User: The target is a bacterial glutamate uptake regulatory protein.

Target sequence: MRKNGVILRQVALVDPKAVGLGETFFVAVRTSKHDDDWLTAFTEAVIAIPEILEVHRLTGDIDYLLKVQVGATAKFDRIYKNLISRISLYNVTSSLSMETIKSTTALKV

Starting nanobody, numbered sequentially: QVQLVETGGGLVQPGGSLRLSCTASGFTFSDEFMTWYRQAPGKQRELVAVIDDDGDLTNYTDSVRGRFTISRDNTKNMVYLQMNSLKPEDTAVYYCNVLGRSSWGQGTQVTVSS

A model of the two together, with the target as the first chain:
């Protein structure tokens, strides 16, 4: 299964609070510019930043959704400042996740 | 101007270790995420490791995970790459850089051969 790409990789599931990363932020990005230079810079930054766990390009009102995992709000602010120092971000909404009601990566196979 | 100077490369046998160092100047080092990249002959430069601004979190390419450790000392403006269990495929020029920056220094050559 792993040879043909059905199983991507195997990882342990970790309680974020147990490793000092108990704060989850969802960052919604809306942008009027999707030129190649902007997309390249955005993609490089978000792929490389360890605290950014997921990035999705969406249809509809929001263009990108990021999931950011940190230990404190101050760290989230530093990540945000690092992003805007490299790429033009505007019309950004950040939301702290107050409670995870369900989270699973298990798929019926 | 941003200056990044890589040192610590050399010739080493398979299974050996090296510690690369990077001295940074010309910018506020403690505000920046730092990276190591490598470029083998005939290949594209590839990301090896990233460390966040205060050293709390790191990320590695899969081929070096568990063997390489990136670290930083913000009091000395230094970034390090401890490379253990070296393999011939780790042979490359290694570069440190600020995350997102597209200008490169001279790098330091790492050669792993018997």
């Amino acid at each position: 299964m792993r040879k043909n790409g059905v199983i991507l990789r195997q990882v342990a599931l970790v309680d974020p609070k147990a490793v000092g990363l108990g704060e989850t932020f969802f960052v919604a990005v809306r942008t009027s510019k999707h030129d190649d230079d902007w997309l390249t810079a955005f993609t490089e930054a978000v792929i490389a930043i360890p605290e950014i766990l997921e990035v999705h390009r969406l249809t509809g009102d929001i263009d990108y959704l990021l999931k950011v995992q940190v230990g404190a709000t101050a760290k989230f602010d530093r990540i945000y400042k690092n992003l805007i120092s490299r790429i033009s971000l505007y019309n950004v909404t950040s939301s702290l996740s107050m409670e995870t009601i369900k989270s699973t990566t298990a798929l019926k196979v | 101007q941003v200056q990044l100077v890589e040192t610590g490369g050399g010739l080493v046998q398979p299974g050996g270790s090296l510690r690369l160092s990077c001295t940074a100047s010309g910018f506020t080092f403690s505000d920046e995420f730092m990276t190591w990249y490598r470029q083998a002959p005939g290949k594209q430069r590839e990301l090896v490791a990233v460390i966040d601004d205060d050293g709390d979190l790191t990320n590695y390419t899969d081929s070096v995970r568990g063997r390489f450790t990136i670290s930083r000392d913000n009091t000395k403006n230094m970034v390090y790459l401890q490379m253990n269990s070296l393999k011939p495929e780790d042979t490359a020029v290694y570069y440190c850089n600020v995350l997102g920056r597209s200008s490169w220094g001279q790098g330091t050559q790492v050669t792993v051969s018997s």

Reply: All structures and binding outcomes here are computed predictions, not laboratory measurements.

User: In the first round, is Leu57Arg predicted to bind worse than the starting design?

Reply: No, better, so it becomes the incumbent. In the binder's CDR2, arginine meets the same target residues as leucine: Leu21, Pro50 and Glu51. Its positive charge may suit the acidic Glu51.

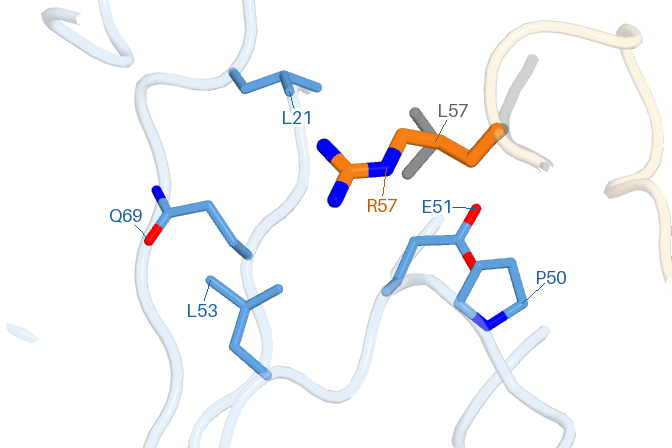
Leu57Arg beside target Leu21, Pro50 and Glu51, with the old side chain gray, the new one orange and target residues blue. These views use one predicted model apiece and draw its polar contacts as dashes; the text follows the consensus of the predictions, so the two can differ.

User: If we introduce Phe33His, should we expect an improvement?

Reply: No, expect a steep decline. This CDR1 phenylalanine rests against target Pro50 and Glu51, and with histidine the model cannot place the binder reliably. The smaller, more polar ring probably covers that surface poorly.

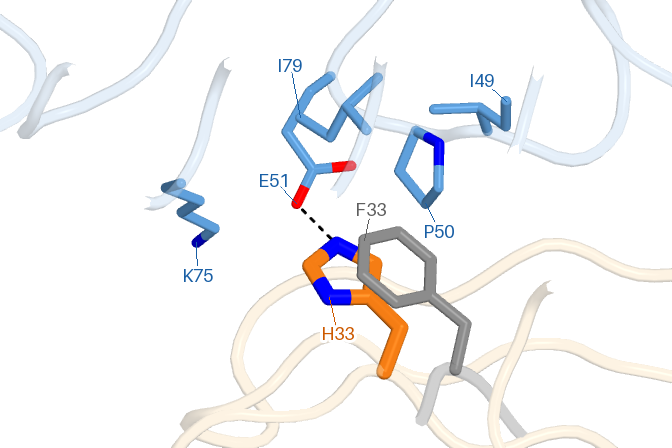
Phe33His with target Ile49, Pro50 and Glu51.

User: How does Asp53Trp fare against the incumbent?

Reply: It is predicted to fare worse. In CDR2, salt bridges to target Lys75 and Arg78 give way to packing against those residues and Ile79. Binder Tyr37 gains a hydrogen bond to target Glu44, and binder Asp56 a salt bridge to Lys75, but these apparently do not compensate.

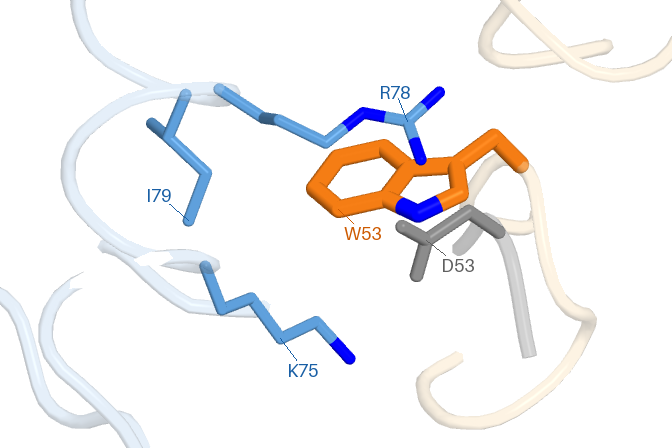
Asp53Trp with target Lys75, Arg78 and Ile79.

User: Is Arg57Tyr worse than the incumbent?

Reply: Yes, far worse in the prediction. Arginine lies along target Leu21, Pro50 and Glu51, whereas tyrosine leaves the binding orientation uncertain. A rigid ring may not fit where leucine and arginine do.

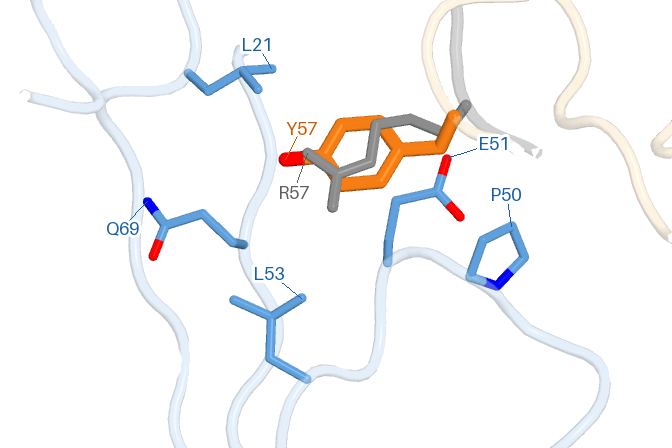
Arg57Tyr with target Leu21, Pro50 and Glu51.

User: Should we expect Asp52Phe to improve the binder?

Reply: No, expect a large decline. This CDR2 aspartate sits close to the like-charged target Glu51 but forms a salt bridge with target Lys75. Phenylalanine yields no dependable complex, suggesting that the bridge, or the small size, matters more than the repulsion.

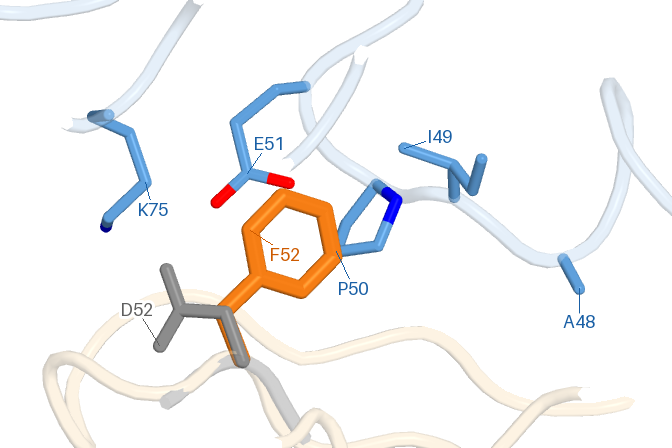
Asp52Phe laid onto the earlier design's pose, with target Glu51 and Lys75.

User: How does Asp56Gly compare?

Reply: It is predicted to fare about equally, so the incumbent stays. This CDR2 aspartate only grazes target Leu21, and glycine makes no consistent contact, so there seems little to lose.

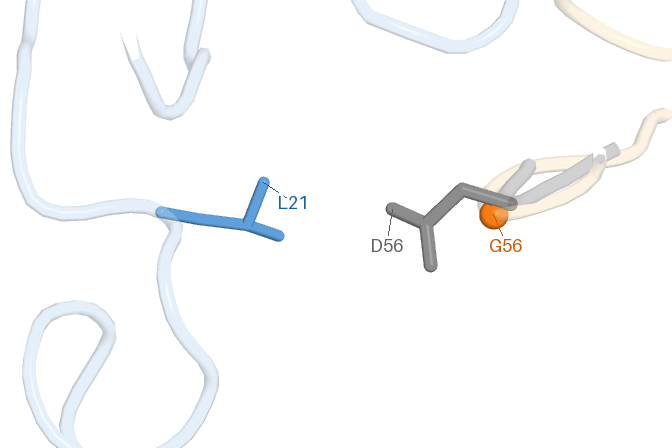
Asp56Gly with target Leu21.

User: Does Gly100Lys weaken predicted binding?

Reply: No, they are comparable, and glycine stays. In CDR3, glycine skims target Arg86, while lysine skims both Ser85 and Arg86. Binder Arg101 also approaches the like-charged Arg86, with no evident net cost.

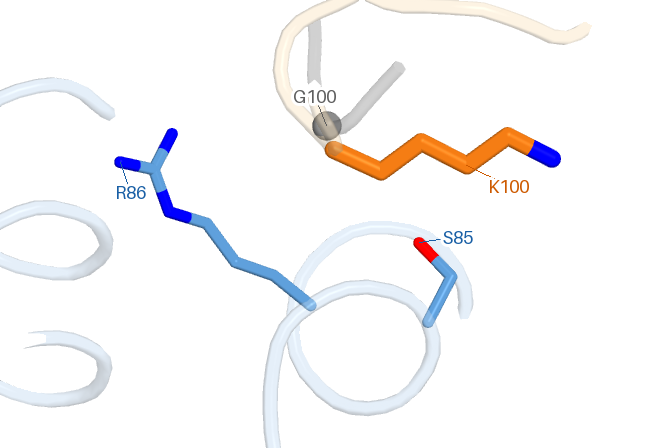
Gly100Lys with target Ser85 and Arg86.

User: With Thr58Val, should we expect an improvement?

Reply: No, expect no meaningful change, so threonine stays. These similarly shaped side chains leave the CDR2 position just brushing target Pro50, and the hydroxyl appears dispensable.

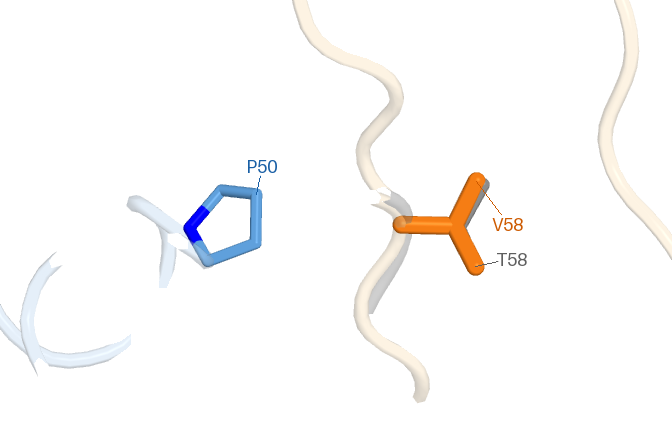
Thr58Val with target Pro50.

User: How does Phe33Arg fare in the next round?

Reply: Far worse, by prediction. The ring's contact with target Pro50 and Glu51 gives way to an uncertain docking arrangement. As with histidine, a polar side chain seems a poor replacement, even with an acidic target residue nearby.

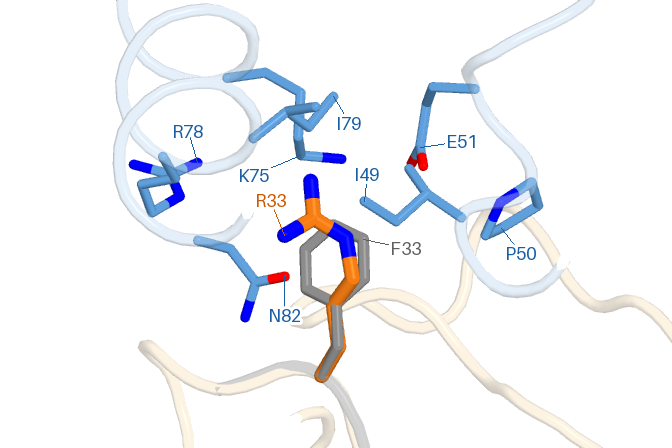
Phe33Arg laid onto the earlier design's pose, with target Pro50, Glu51 and Lys75.

User: Is Asp54Tyr worse than the incumbent?

Reply: Yes, it is predicted to be much worse. This CDR2 aspartate forms a salt bridge with target Lys75, and the tyrosine variant has no trustworthy placement. Either lost charge or added bulk could be responsible.

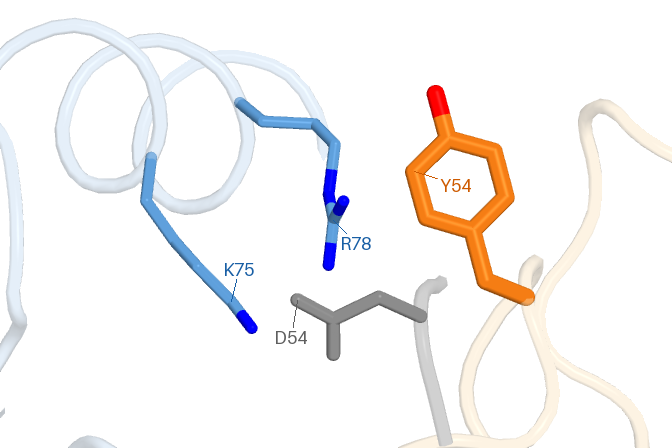
Asp54Tyr with target Lys75 and Arg78.

User: Would Phe33Tyr be expected to help?

Reply: No, expect a decline. Tyrosine keeps the contacts with target Pro50 and Glu51, reaches Lys75 and hydrogen-bonds to Glu51. Those additions do not explain the setback, though partly burying a hydroxyl may be costly. It does less harm than histidine or arginine, consistent with a preference for a nonpolar ring.

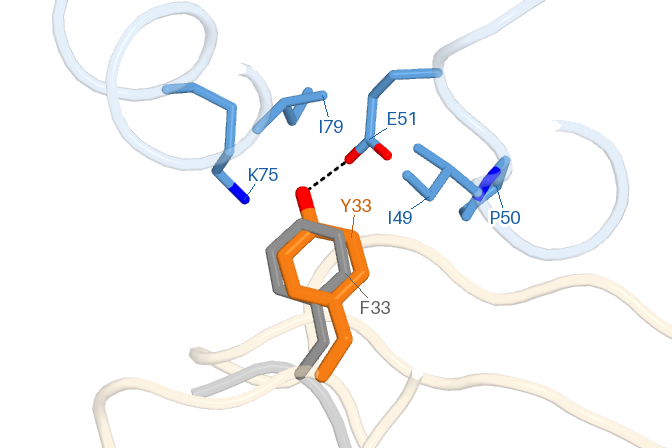
Phe33Tyr with target Pro50, Glu51 and Lys75.

User: How does Asp54Gln fare?

Reply: It is predicted to fare far worse. Neutral glutamine cannot replace the salt bridge to target Lys75, and the model finds no convincing complex. Together with the tyrosine result, this points to the negative charge as important.

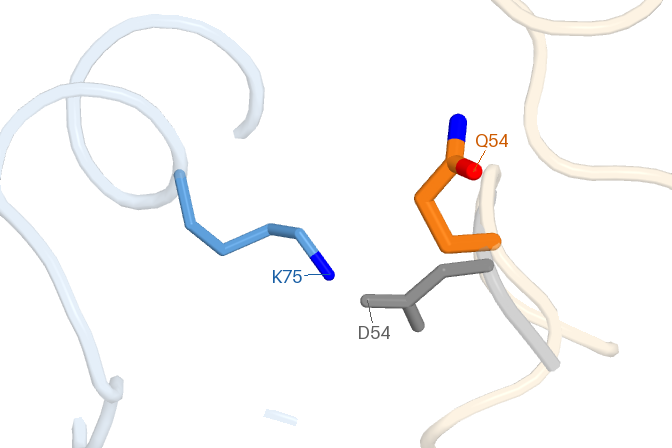
Asp54Gln with target Lys75.

User: Is Asp53Phe worse than the incumbent?

Reply: No, it is predicted to be better and becomes the new incumbent. The salt bridges to target Lys75 and Arg78 are exchanged for packing against Lys75, Arg78, Ile79 and Asn82. In the binder's CDR1, the Ser30 backbone now hydrogen-bonds to Arg78, while the Asp31 backbone and Glu32 bond to Asn82. Binder Asp54 loses its bridge to Lys75.

Lysine and arginine have long hydrocarbon stems that can support a ring. Since tryptophan does worse here, size probably matters: phenylalanine may fit while letting CDR1 settle against the target helix.

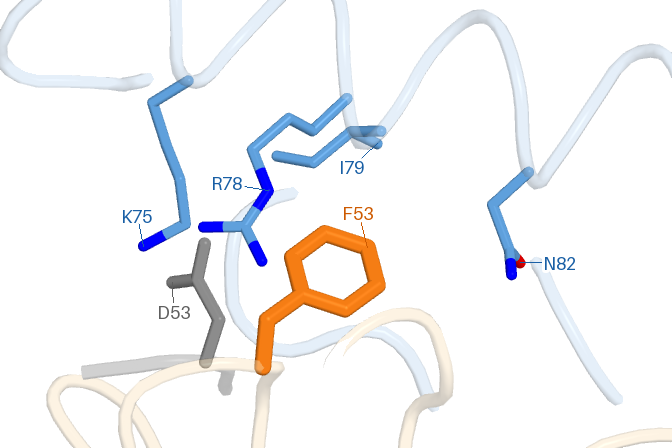
Asp53Phe with target Lys75, Arg78, Ile79 and Asn82.

User: Should we expect a gain from the substitution Asp31Glu?

Reply: No, expect little change, so aspartate stays. Glutamate keeps the backbone hydrogen bond to target Asn82 and adds a salt bridge to Arg78. An exposed bridge from a flexible side chain may be worth little.

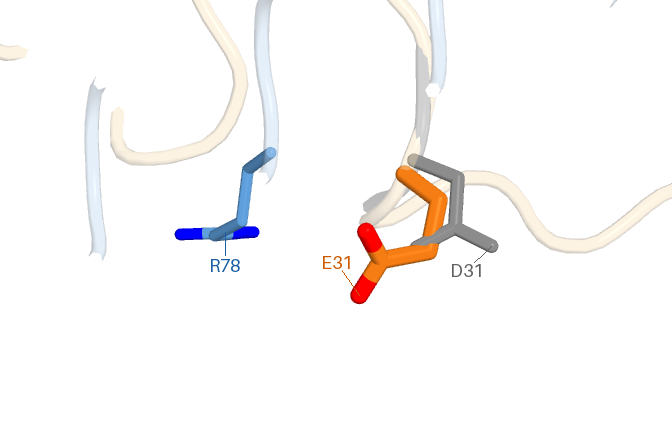
Asp31Glu with target Arg78.

User: How does Gly100Gln compare with the incumbent?

Reply: About equally in the prediction, and it is not kept. Where glycine only brushes target Arg86, glutamine contacts Ala41, Ala45 and Arg86 and hydrogen-bonds to Glu44. The contacts do not explain why nothing is gained.

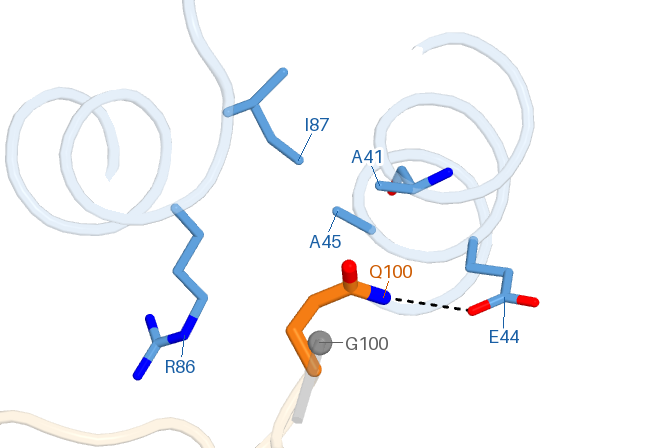
Gly100Gln with target Ala41, Glu44, Ala45 and Arg86.

User: Is Asn59Trp predicted to bind worse?

Reply: Yes, worse. This CDR2 position keeps its contact with target Pro50 and adds Ile47, but binder Asp31 and Glu32 lose their hydrogen bonds to target Asn82. Binder Asp54 switches its salt bridge from target Arg78 to Lys75, and Asp31 pairs with Arg78. The large ring may nudge the binder out of its preferred position.

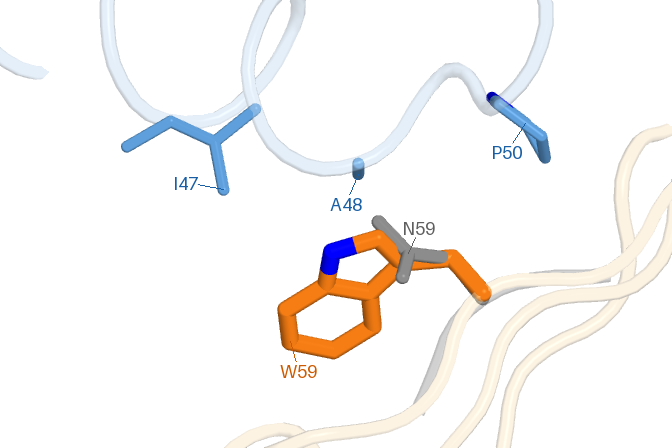
Asn59Trp with target Ile47, Ala48 and Pro50.

User: If we introduce Leu99Phe, should we expect an improvement?

Reply: No, expect a sharp decline. This CDR3 leucine nestles against target Ala45, Ala48 and Ile49, and makes a backbone hydrogen bond to Arg86. Phenylalanine touches the same residues but loses that bond. The bonds to target Asn82 also disappear, and the salt bridges rearrange as with Asn59Trp. The ring is probably too bulky for this spot.

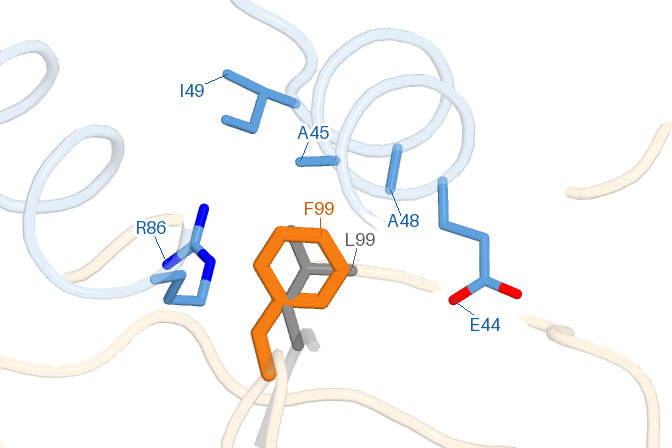
Leu99Phe with target Ala45, Ala48, Ile49 and Arg86.

User: Which design is best overall?

Reply: Leu57Arg+Asp53Phe, which is predicted to bind far better than the start, although the modelled interface is only moderately certain.

Final sequence: QVQLVETGGGLVQPGGSLRLSCTASGFTFSDEFMTWYRQAPGKQRELVAVIDFDGDRTNYTDSVRGRFTISRDNTKNMVYLQMNSLKPEDTAVYYCNVLGRSSWGQGTQVTVSS

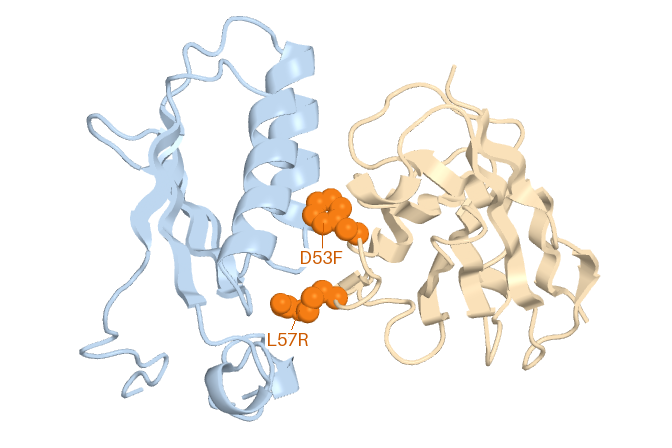
The whole final complex, with the target pale blue, the binder pale orange and the Leu57Arg+Asp53Phe side chains as orange spheres.

User: What does this target want from a binder?

Reply: The predictions favor close-fitting nonpolar side chains on the target's surface from Ala45 to Pro50. The binder's Phe33 covers Ile49 and Pro50, and its Leu99 meets Ala45, Ala48 and Ile49, supported by Leu47 and Val50 against target Ala48. Arginine is favored at binder position 57, where in the final model it lies against target Pro50 and Glu51 and hydrogen-bonds to the backbone of Pro50 and Gln69.

At the target's basic helix, they favor a ring flanked by acids. Binder Phe53 rests on Lys75, Arg78, Ile79 and Asn82, while binder Asp52 and Asp54 pair with Lys75 and Arg78 respectively. Hydrogen bonds from CDR1 to target Asn82 accompany the best design and seem worth preserving. Binder positions 31, 56, 58 and 100 tolerate the substitutions tried without benefiting.

The predictions argue against polar replacements for the binder's Phe33, removing the charge at 52 or 54, tryptophan at 53 or 59, tyrosine at 57 and phenylalanine at 99. Extra contacts alone do not reliably improve predicted binding, particularly when existing hydrogen bonds are lost.